The target was a SLAP domain-containing protein from Lactobacillus delbrueckii.

Target sequence: MLKKVLQAGYNSFISASNVDGTTRTLKKNAYVYKKSKGKAVRYKNSVLKQNSQQQTYGSAVSIKGKKYYIIGVGKYIAKSDFK

Starting antibody Fv, with VH and VL each numbered sequentially: VH: EVQLQESGPSLVKPSQTLSLTCSVTGDPIRLNDWSWIRKFPGNKLEYMGYIDFQGKTGYHPSLKSRISITRDTSKNQYYLQLNSVTTEDTATYYCASLSGGVWGAGTTVTVSS VL: DIVLTQSPATLSVTPGDSVSLSCRASQSVGYELHWYQQKSHESPRLLIKYADELLSGIPSRFSGSGSGTDFTLSINSVETEDFGMYFCQQVYGPIYTFGGGTKLEIK

The predicted pose of the binder on its target:
Amino acid sequence: MLKKVLQAGYNSFISASNVDGTTRTLKKNAYVYKKSKGKAVRYKNSVLKQNSQQQTYGSAVSIKGKKYYIIGVGKYIAKSDFK
Amino acid sequence: EVQLQESGPSLVKPSQTLSLTCSVTGDPIRLNDWSWIRKFPGNKLEYMGYIDFQGKTGYHPSLKSRISITRDTSKNQYYLQLNSVTTEDTATYYCASLSGGVWGAGTTVTVSS
Amino acid sequence: DIVLTQSPATLSVTPGDSVSLSCRASQSVGYELHWYQQKSHESPRLLIKYADELLSGIPSRFSGSGSGTDFTLSINSVETEDFGMYFCQQVYGPIYTFGGGTKLEIK
Repeated sequence: MLKKVLQAGYNSFISASNVDGTTRTLKKNAYVYKKSKGKAVRYKNSVLKQNSQQQTYGSAVSIKGKKYYIIGVGKYIAKSDFK
Repeated sequence: EVQLQESGPSLVKPSQTLSLTCSVTGDPIRLNDWSWIRKFPGNKLEYMGYIDFQGKTGYHPSLKSRISITRDTSKNQYYLQLNSVTTEDTATYYCASLSGGVWGAGTTVTVSS
Repeated sequence: DIVLTQSPATLSVTPGDSVSLSCRASQSVGYELHWYQQKSHESPRLLIKYADELLSGIPSRFSGSGSGTDFTLSINSVETEDFGMYFCQQVYGPIYTFGGGTKLEIK
């Protein structure tokens, strides 16, 4: 049986997480973060407005001791920015 | 497992518009950022542009006057339009996630009279 | 545009050799540099993200190093499946660009 070479490092976000989204409201303008070298760094100049709603997936995760919600593939918002 | 598949014409005449579709399965496209990249004869890659998870676009400056990237989240597809093509637009066109972690198989487009 | 210059253009080696591929940026990109492999008749495959983060499923003989303007992809003990094109890509922005590629071929 020929072993397929797996594409490196990518899985389905929804299939791998097996979680429904949770709607949450921002209490202030929030930066979107990516994870780079174990640190949360700004994802471009992306900003989400205060009082907007975002789908979050799963429980908050820790990056260097600070809690974040996952809002998309490789995309994080600080838990403290949500109501 | 996320999969991407390009579709569209293999032959386009000069001055016409090249239109390609990327069909995505496995994840909703609204969760990620998506790109179009092309490979010219001679193995040179060009990053053409992207559409991010918020629907914002960014384009290579040399293409900005004639490129458009759009999406339809209900069909789980995103699109490339390249206007006023010339023979220099002959290339293999790829759709890919912005991160570069997932690529389509590519589709070869020849621009010829 | 941020120009990425890859060298050498072609690298001829015997399986088992260890090699280093260079990518130099025209301005600092910090760690915002990715490496891809592309074999004949295949799509590009991401090997290394952010200069030195090896993707899951990529063999440990691949590694990346560097920051700023000078980056290196290293292959320890090249295997026959490693021959093909290698591209660097800056993701510092605002528009990403690719290097011209290095062809790794059998001697």

All structures and shifts in binding described here were predicted by computation, and none was measured.

The first mutant carried VH Asn32Glu, in CDR-H1, where the asparagine had rested against target Val73. The change was predicted to weaken binding, and the starting design remained the baseline. The mutant could not be placed on the target with confidence, so its contacts were unknown. A charge may have been poorly tolerated beside the nonpolar valine.

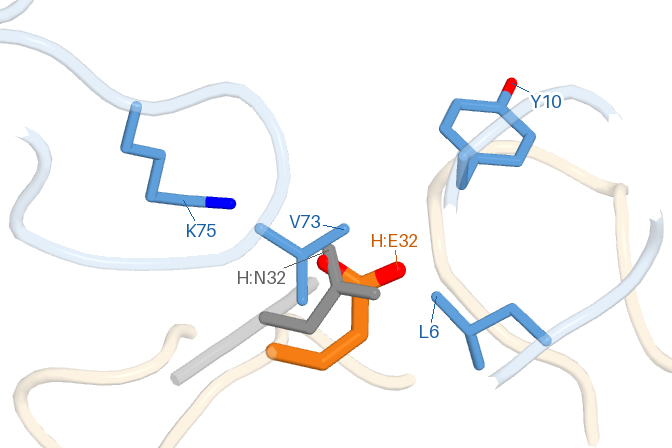
VH Asn32Glu is shown with the old side chain in gray, the new one in orange, and target Leu6, Tyr10, Val73 and Lys75 in blue. The close-ups each come from a single predicted structure, whose polar contacts are dashed; the discussion ignores those that don't recur across predictions.

VL Tyr96Trp enlarged a CDR-L3 aromatic residue that had only grazed target Lys44. Predicted affinity fell, and the tyrosine stayed. Tryptophan made no lasting contact with the target, suggesting that the larger ring offered nothing to make up for the lost hydroxyl group.

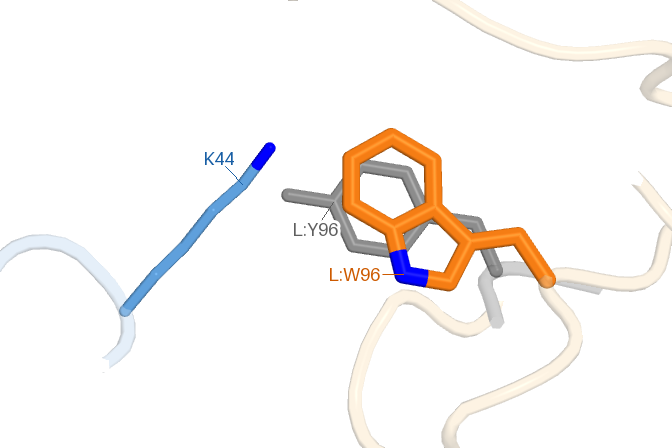
VL Tyr96Trp is shown with target Lys44.

VH Asp27Leu replaced a CDR-H1 aspartate that had hydrogen-bonded to the backbone of target Phe13 and Ile14 and leaned on Phe13. The modelled interaction got stronger, and this mutant became the baseline. Leucine lay against target Val73 instead, while VH Val2 lost its contact with target Ser12. Covering a nonpolar side chain was probably worth more here than the old hydrogen bonds, for which aspartate would have had to give up bound water.

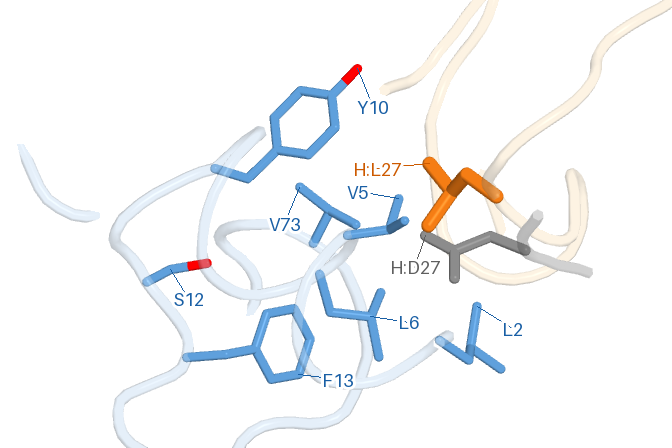
VH Asp27Leu is shown with target residues including Tyr10, Ser12, Phe13 and Val73.

The next mutant combined VL Tyr31Gln in CDR-L1 with VL Tyr50Trp in CDR-L2. These tyrosines had lain against target Lys37 and Ser36, respectively. Predicted affinity was about the same, and neither change was kept. Gln31 only brushed Lys37, whereas Trp50 spanned both target residues. A loss at one position may have offset a gain at the other, though the pair could not show this.

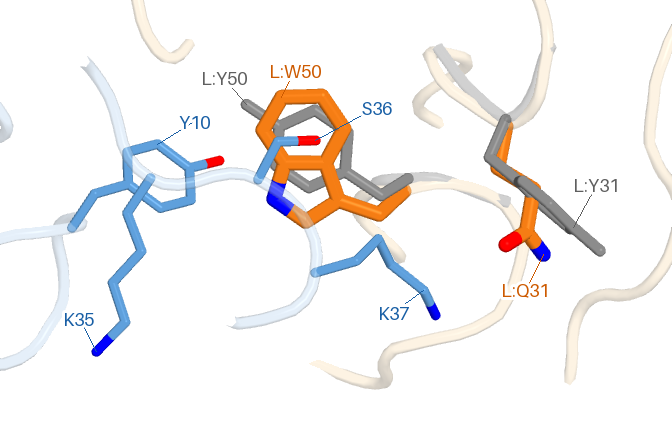
VL Tyr31Gln and Tyr50Trp are shown with target Lys35, Ser36 and Lys37, with the old binder laid onto the new pose.

VH Pro28Glu altered a CDR-H1 proline that had no persistent target contact in the current baseline. It was predicted to weaken binding and was dropped. Glutamate found no partner either, so the contacts did not explain the result. Proline restricts the backbone and may have helped to hold the loop in shape.

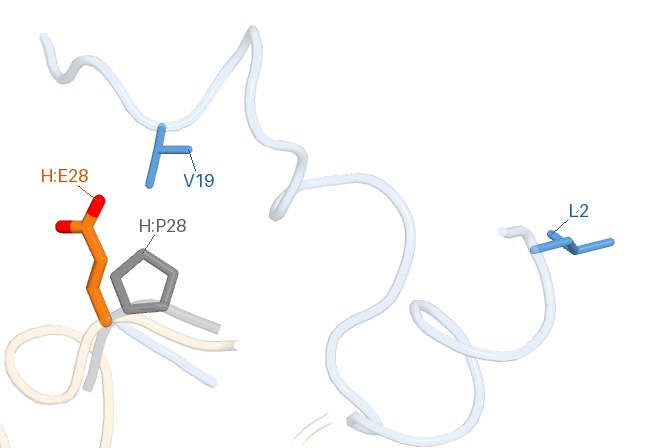
VH Pro28Glu is shown with target Leu2 and Val19.

VH Gly26Met in CDR-H1 was paired with VH Tyr50Trp in CDR-H2. The glycine had made no steady contact, while the tyrosine had pressed against target Lys44. The modelled interaction was essentially unchanged, and the baseline stood. Met26 reached target Phe13 and VH Val2 met target Tyr10, but Trp50 retained only a glancing contact with Lys44. These gains and losses may have cancelled.

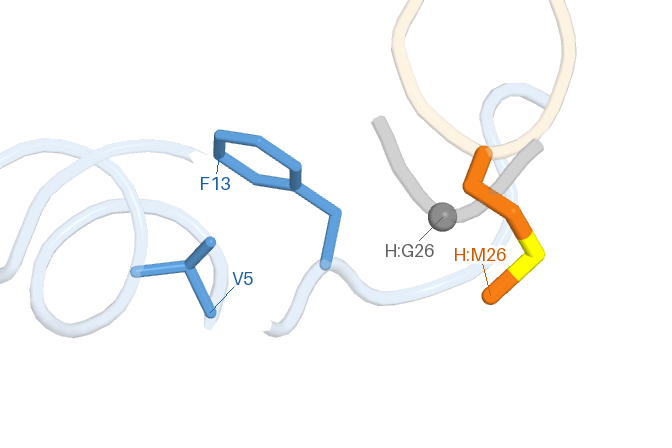
VH Gly26Met is shown with target Val5 and Phe13.

VH Gly26Ser put a small polar side chain at the same unengaged position, this time alone. Predicted affinity held level, and glycine was retained. Serine also stayed clear of the target. The loop apparently could accept a side chain here without profiting from it.

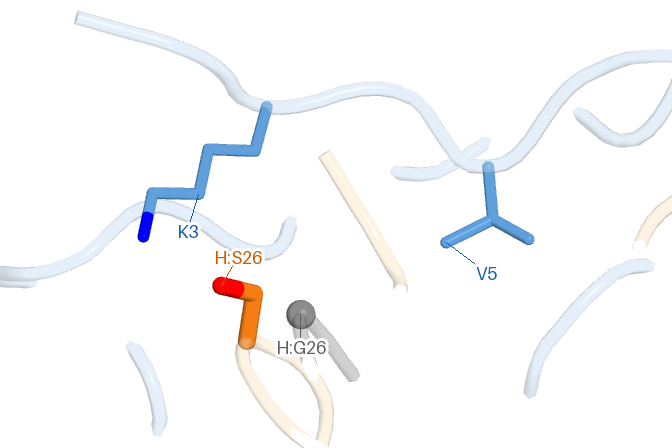
VH Gly26Ser is shown with target Lys3 and Val5.

VH Asp33Tyr replaced a CDR-H1 residue that had formed a salt bridge with target Lys75 and a hydrogen bond with target Tyr43. Predicted affinity fell sharply, and the aspartate stayed. No reliable pose emerged for the mutant. The likely reason was that a compact carboxylate could satisfy both the lysine's charge and the tyrosine's hydroxyl, whereas a bulky neutral ring could form no salt bridge and might crowd the site.

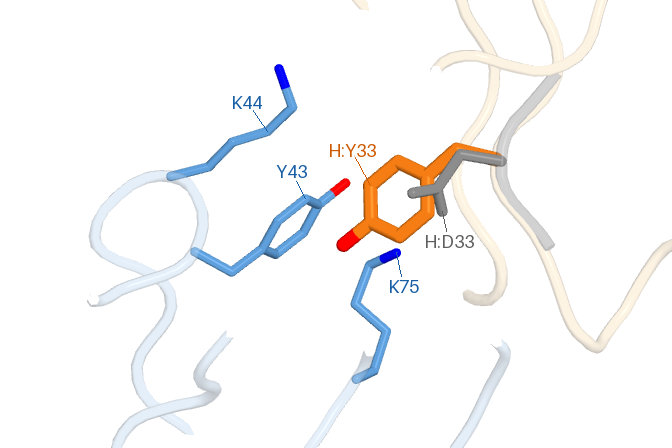
VH Asp33Tyr is shown laid onto the earlier design's pose, with target Tyr43, Lys44 and Lys75.

VH Asn32Leu and VL Tyr31Glu were made together, at residues that had touched target Val73 and Lys37, respectively. The modelled interaction got weaker, and both were discarded. Leu32 still met Val73, and Glu31 lay along Lys37 and formed a salt bridge with it. The pose shifted, however: VL Tyr50 gained a backbone hydrogen bond with Lys37, and VH Leu27 lost its hold on Val73. That loss may have outweighed the new polar contacts, but neither change could be blamed alone.

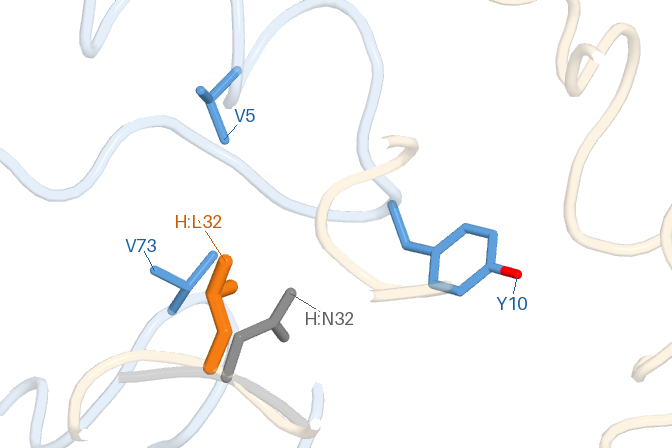
VH Asn32Leu is shown with target Val5, Tyr10 and Val73.

VH Leu27Glu returned an acid to the position where leucine had covered target Val73. This was predicted to weaken binding, so leucine remained. Glutamate scarcely reached the valine. With both aspartate and glutamate faring worse than leucine, the position appeared to prefer a nonpolar side chain.

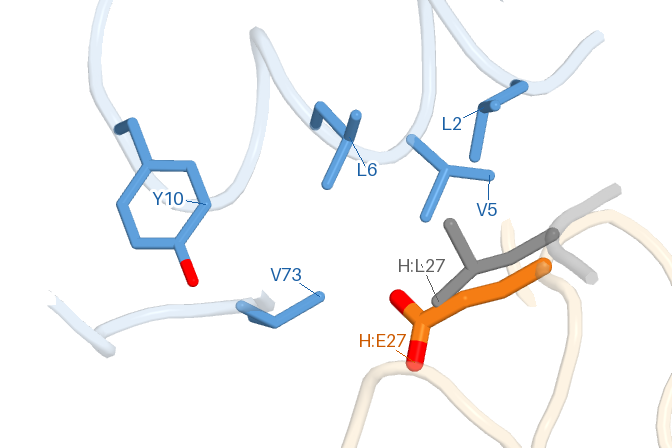
VH Leu27Glu is shown with target residues including Leu6, Tyr10 and Val73.

VL Asp52Asn removed the charge from a CDR-L2 residue that had been salt-bridged to target Lys37. Predicted affinity hardly moved, and the change was not adopted. Asparagine hydrogen-bonded to the same lysine, and in a shifted pose VH Ser99 gained a hydrogen bond to target Tyr10. Either the salt bridge had contributed little or the new bonds made up for it.

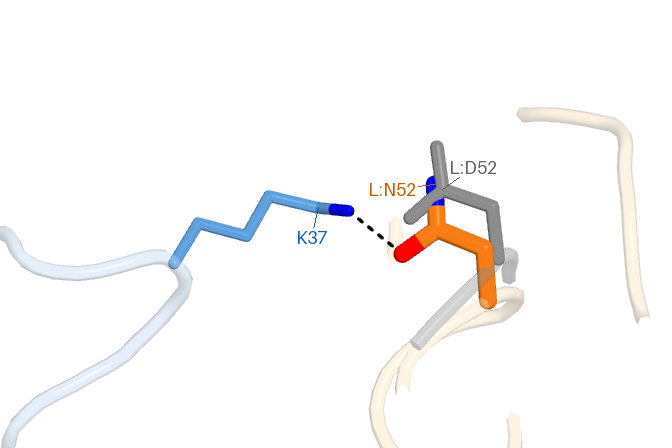
VL Asp52Asn is shown with target Lys37.

VH Val102Asp changed a CDR-H3 valine that had been in faint contact with target Tyr10. The modelled interaction was about as strong as before, and the baseline was kept. Aspartate had no stable partner, while VL Tyr50 picked up a backbone hydrogen bond with target Lys37. The valine's marginal contact had probably left little to lose.

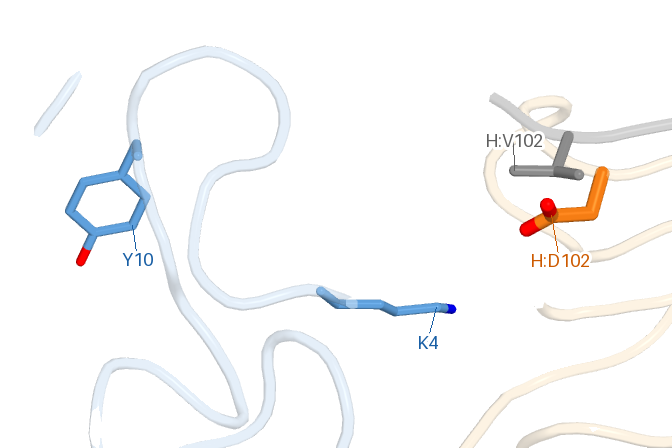
VH Val102Asp is shown with target Lys4 and Tyr10.

VH Ser99Thr in CDR-H3 came with VL Pro94Glu in CDR-L3. The serine had just reached target Tyr10, and the proline had made no lasting contact. Predicted affinity rose, and both changes entered the baseline. Thr99 still only skimmed Tyr10, but Glu94 made a backbone hydrogen bond with target Lys44, and VL Glu32 gained a hydrogen bond to target Ser36. Replacing proline may have let CDR-L3 settle closer to the target, although the two changes were never tested apart.

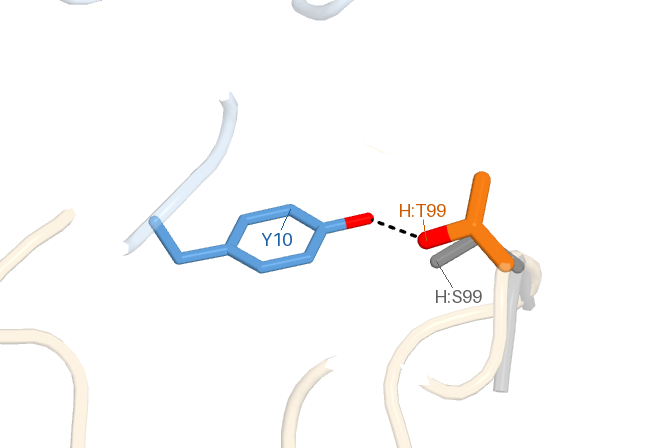
VH Ser99Thr is shown with target Tyr10.

VH Gly101Pro replaced a flexible CDR-H3 glycine that had lightly touched target Tyr10. The change was predicted to strengthen binding and was carried forward. Proline itself made no steady contact. Instead, VH Ser97 gained a hydrogen bond to Tyr10, VH Thr99 gained a backbone hydrogen bond with it, and VH Asp33 fitted more snugly against target Tyr43. The proline probably acted indirectly, holding the loop in a shape that presented its neighbors to Tyr10.

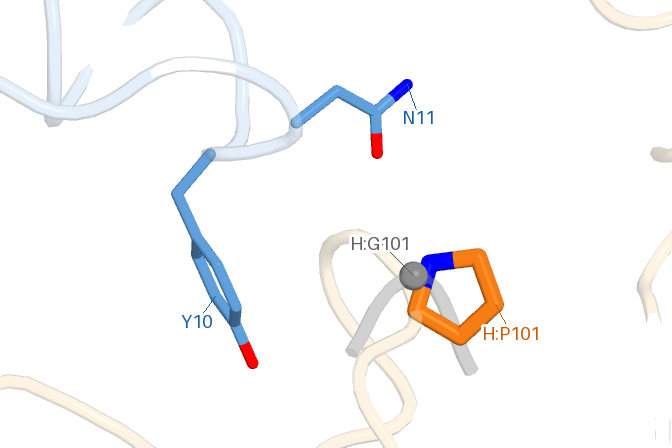
VH Gly101Pro is shown with target Tyr10 and Asn11.

VL Gly30Asp added a charge at a CDR-L1 position that had no regular contact with the target. Predicted affinity was much the same, and glycine stayed. The aspartate also went unpaired, presumably too far from any target lysine to benefit.

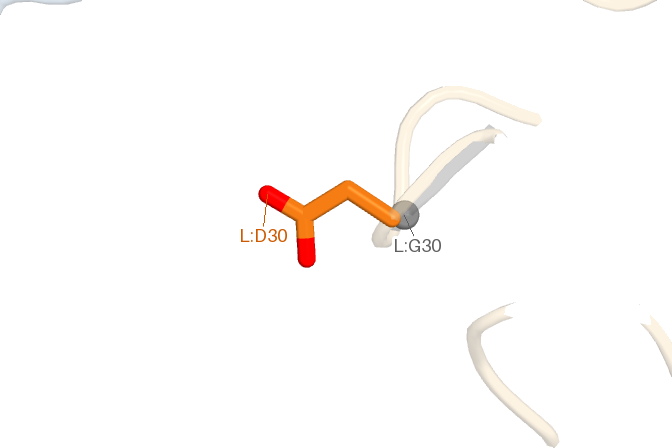
VL Gly30Asp is shown with no target residue close enough to be drawn.

VL Tyr50Phe removed the hydroxyl from a ring that had rested on target Ser36 and Lys37. The modelled interaction was little altered, and tyrosine was retained. Phenylalanine preserved those contacts, reached target Tyr10 and made a backbone hydrogen bond with Lys37, while VH Val2 and Val102 lost touch with Tyr10. The hydroxyl appeared dispensable, with the other contacts redistributed for no net gain.

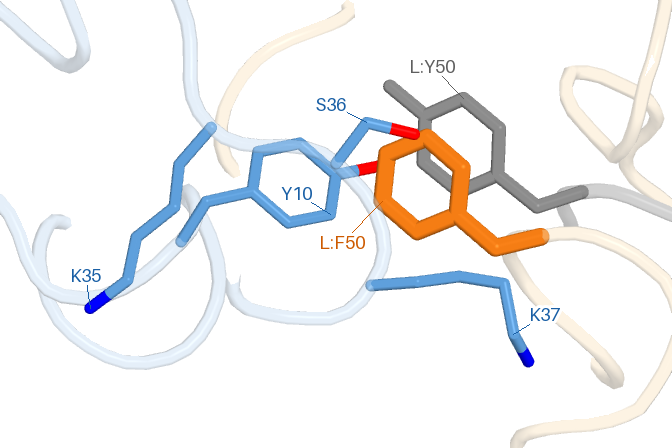
VL Tyr50Phe is shown with target Tyr10, Lys35, Ser36 and Lys37.

The best design overall carried VH Asp27Leu, Ser99Thr and Gly101Pro together with VL Pro94Glu. It was predicted to bind far more strongly than the starting design, with moderate confidence in the modelled interface.

Final sequence: VH: EVQLQESGPSLVKPSQTLSLTCSVTGLPIRLNDWSWIRKFPGNKLEYMGYIDFQGKTGYHPSLKSRISITRDTSKNQYYLQLNSVTTEDTATYYCASLTGPVWGAGTTVTVSS VL: DIVLTQSPATLSVTPGDSVSLSCRASQSVGYELHWYQQKSHESPRLLIKYADELLSGIPSRFSGSGSGTDFTLSINSVETEDFGMYFCQQVYGEIYTFGGGTKLEIK

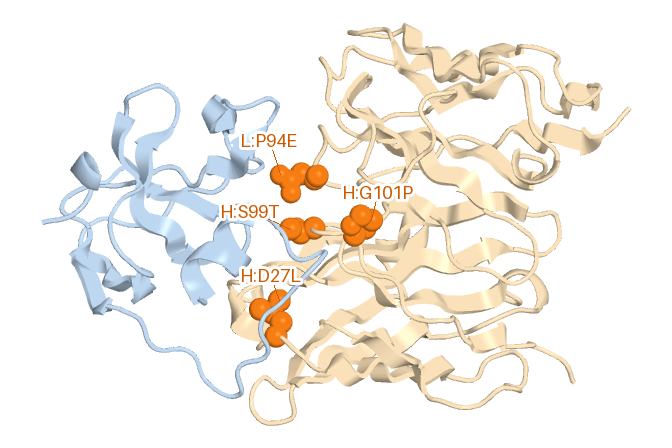
The whole final complex is shown with the target in pale blue, the binder in pale orange and the side chains that differ from the start as orange spheres.

Taken together, the predictions favored a small acid at VH 33, paired with target Lys75 and Tyr43, and a nonpolar side chain at VH 27, against target Val73. Asparagine at VH 32, which in the final model touched Val73 and hydrogen-bonded to target Tyr10, was best left in place. Around Tyr10, they favored small hydrogen-bonding residues at VH 97 and 99, supported by proline at VH 101. VH Leu31 bonded backbone to backbone with Val73, and VH Phe53 lay against target Val32, Tyr43, Ile71 and Lys75, but neither was varied.

The light chain faced the target's lysines. VL Glu32 paired with Lys34, and VL Asp52 and Glu53 with Lys37, although a neutral amide served about as well at VL 52. Tyrosine and phenylalanine both suited VL 50, beside target Ser36 and Lys37. Near target Lys44, the predictions favored tyrosine over tryptophan at VL 96, and glutamate at VL 94 when accompanied by VH Thr99.

Above all, the predictions argued against a bulky neutral residue in place of VH Asp33, and also against acids at VH 27, 28 and 32. Although the target was rich in lysine, added negative charge was no general route to higher predicted affinity, and acids with no partner, as at VH 102 and VL 30, brought no gain.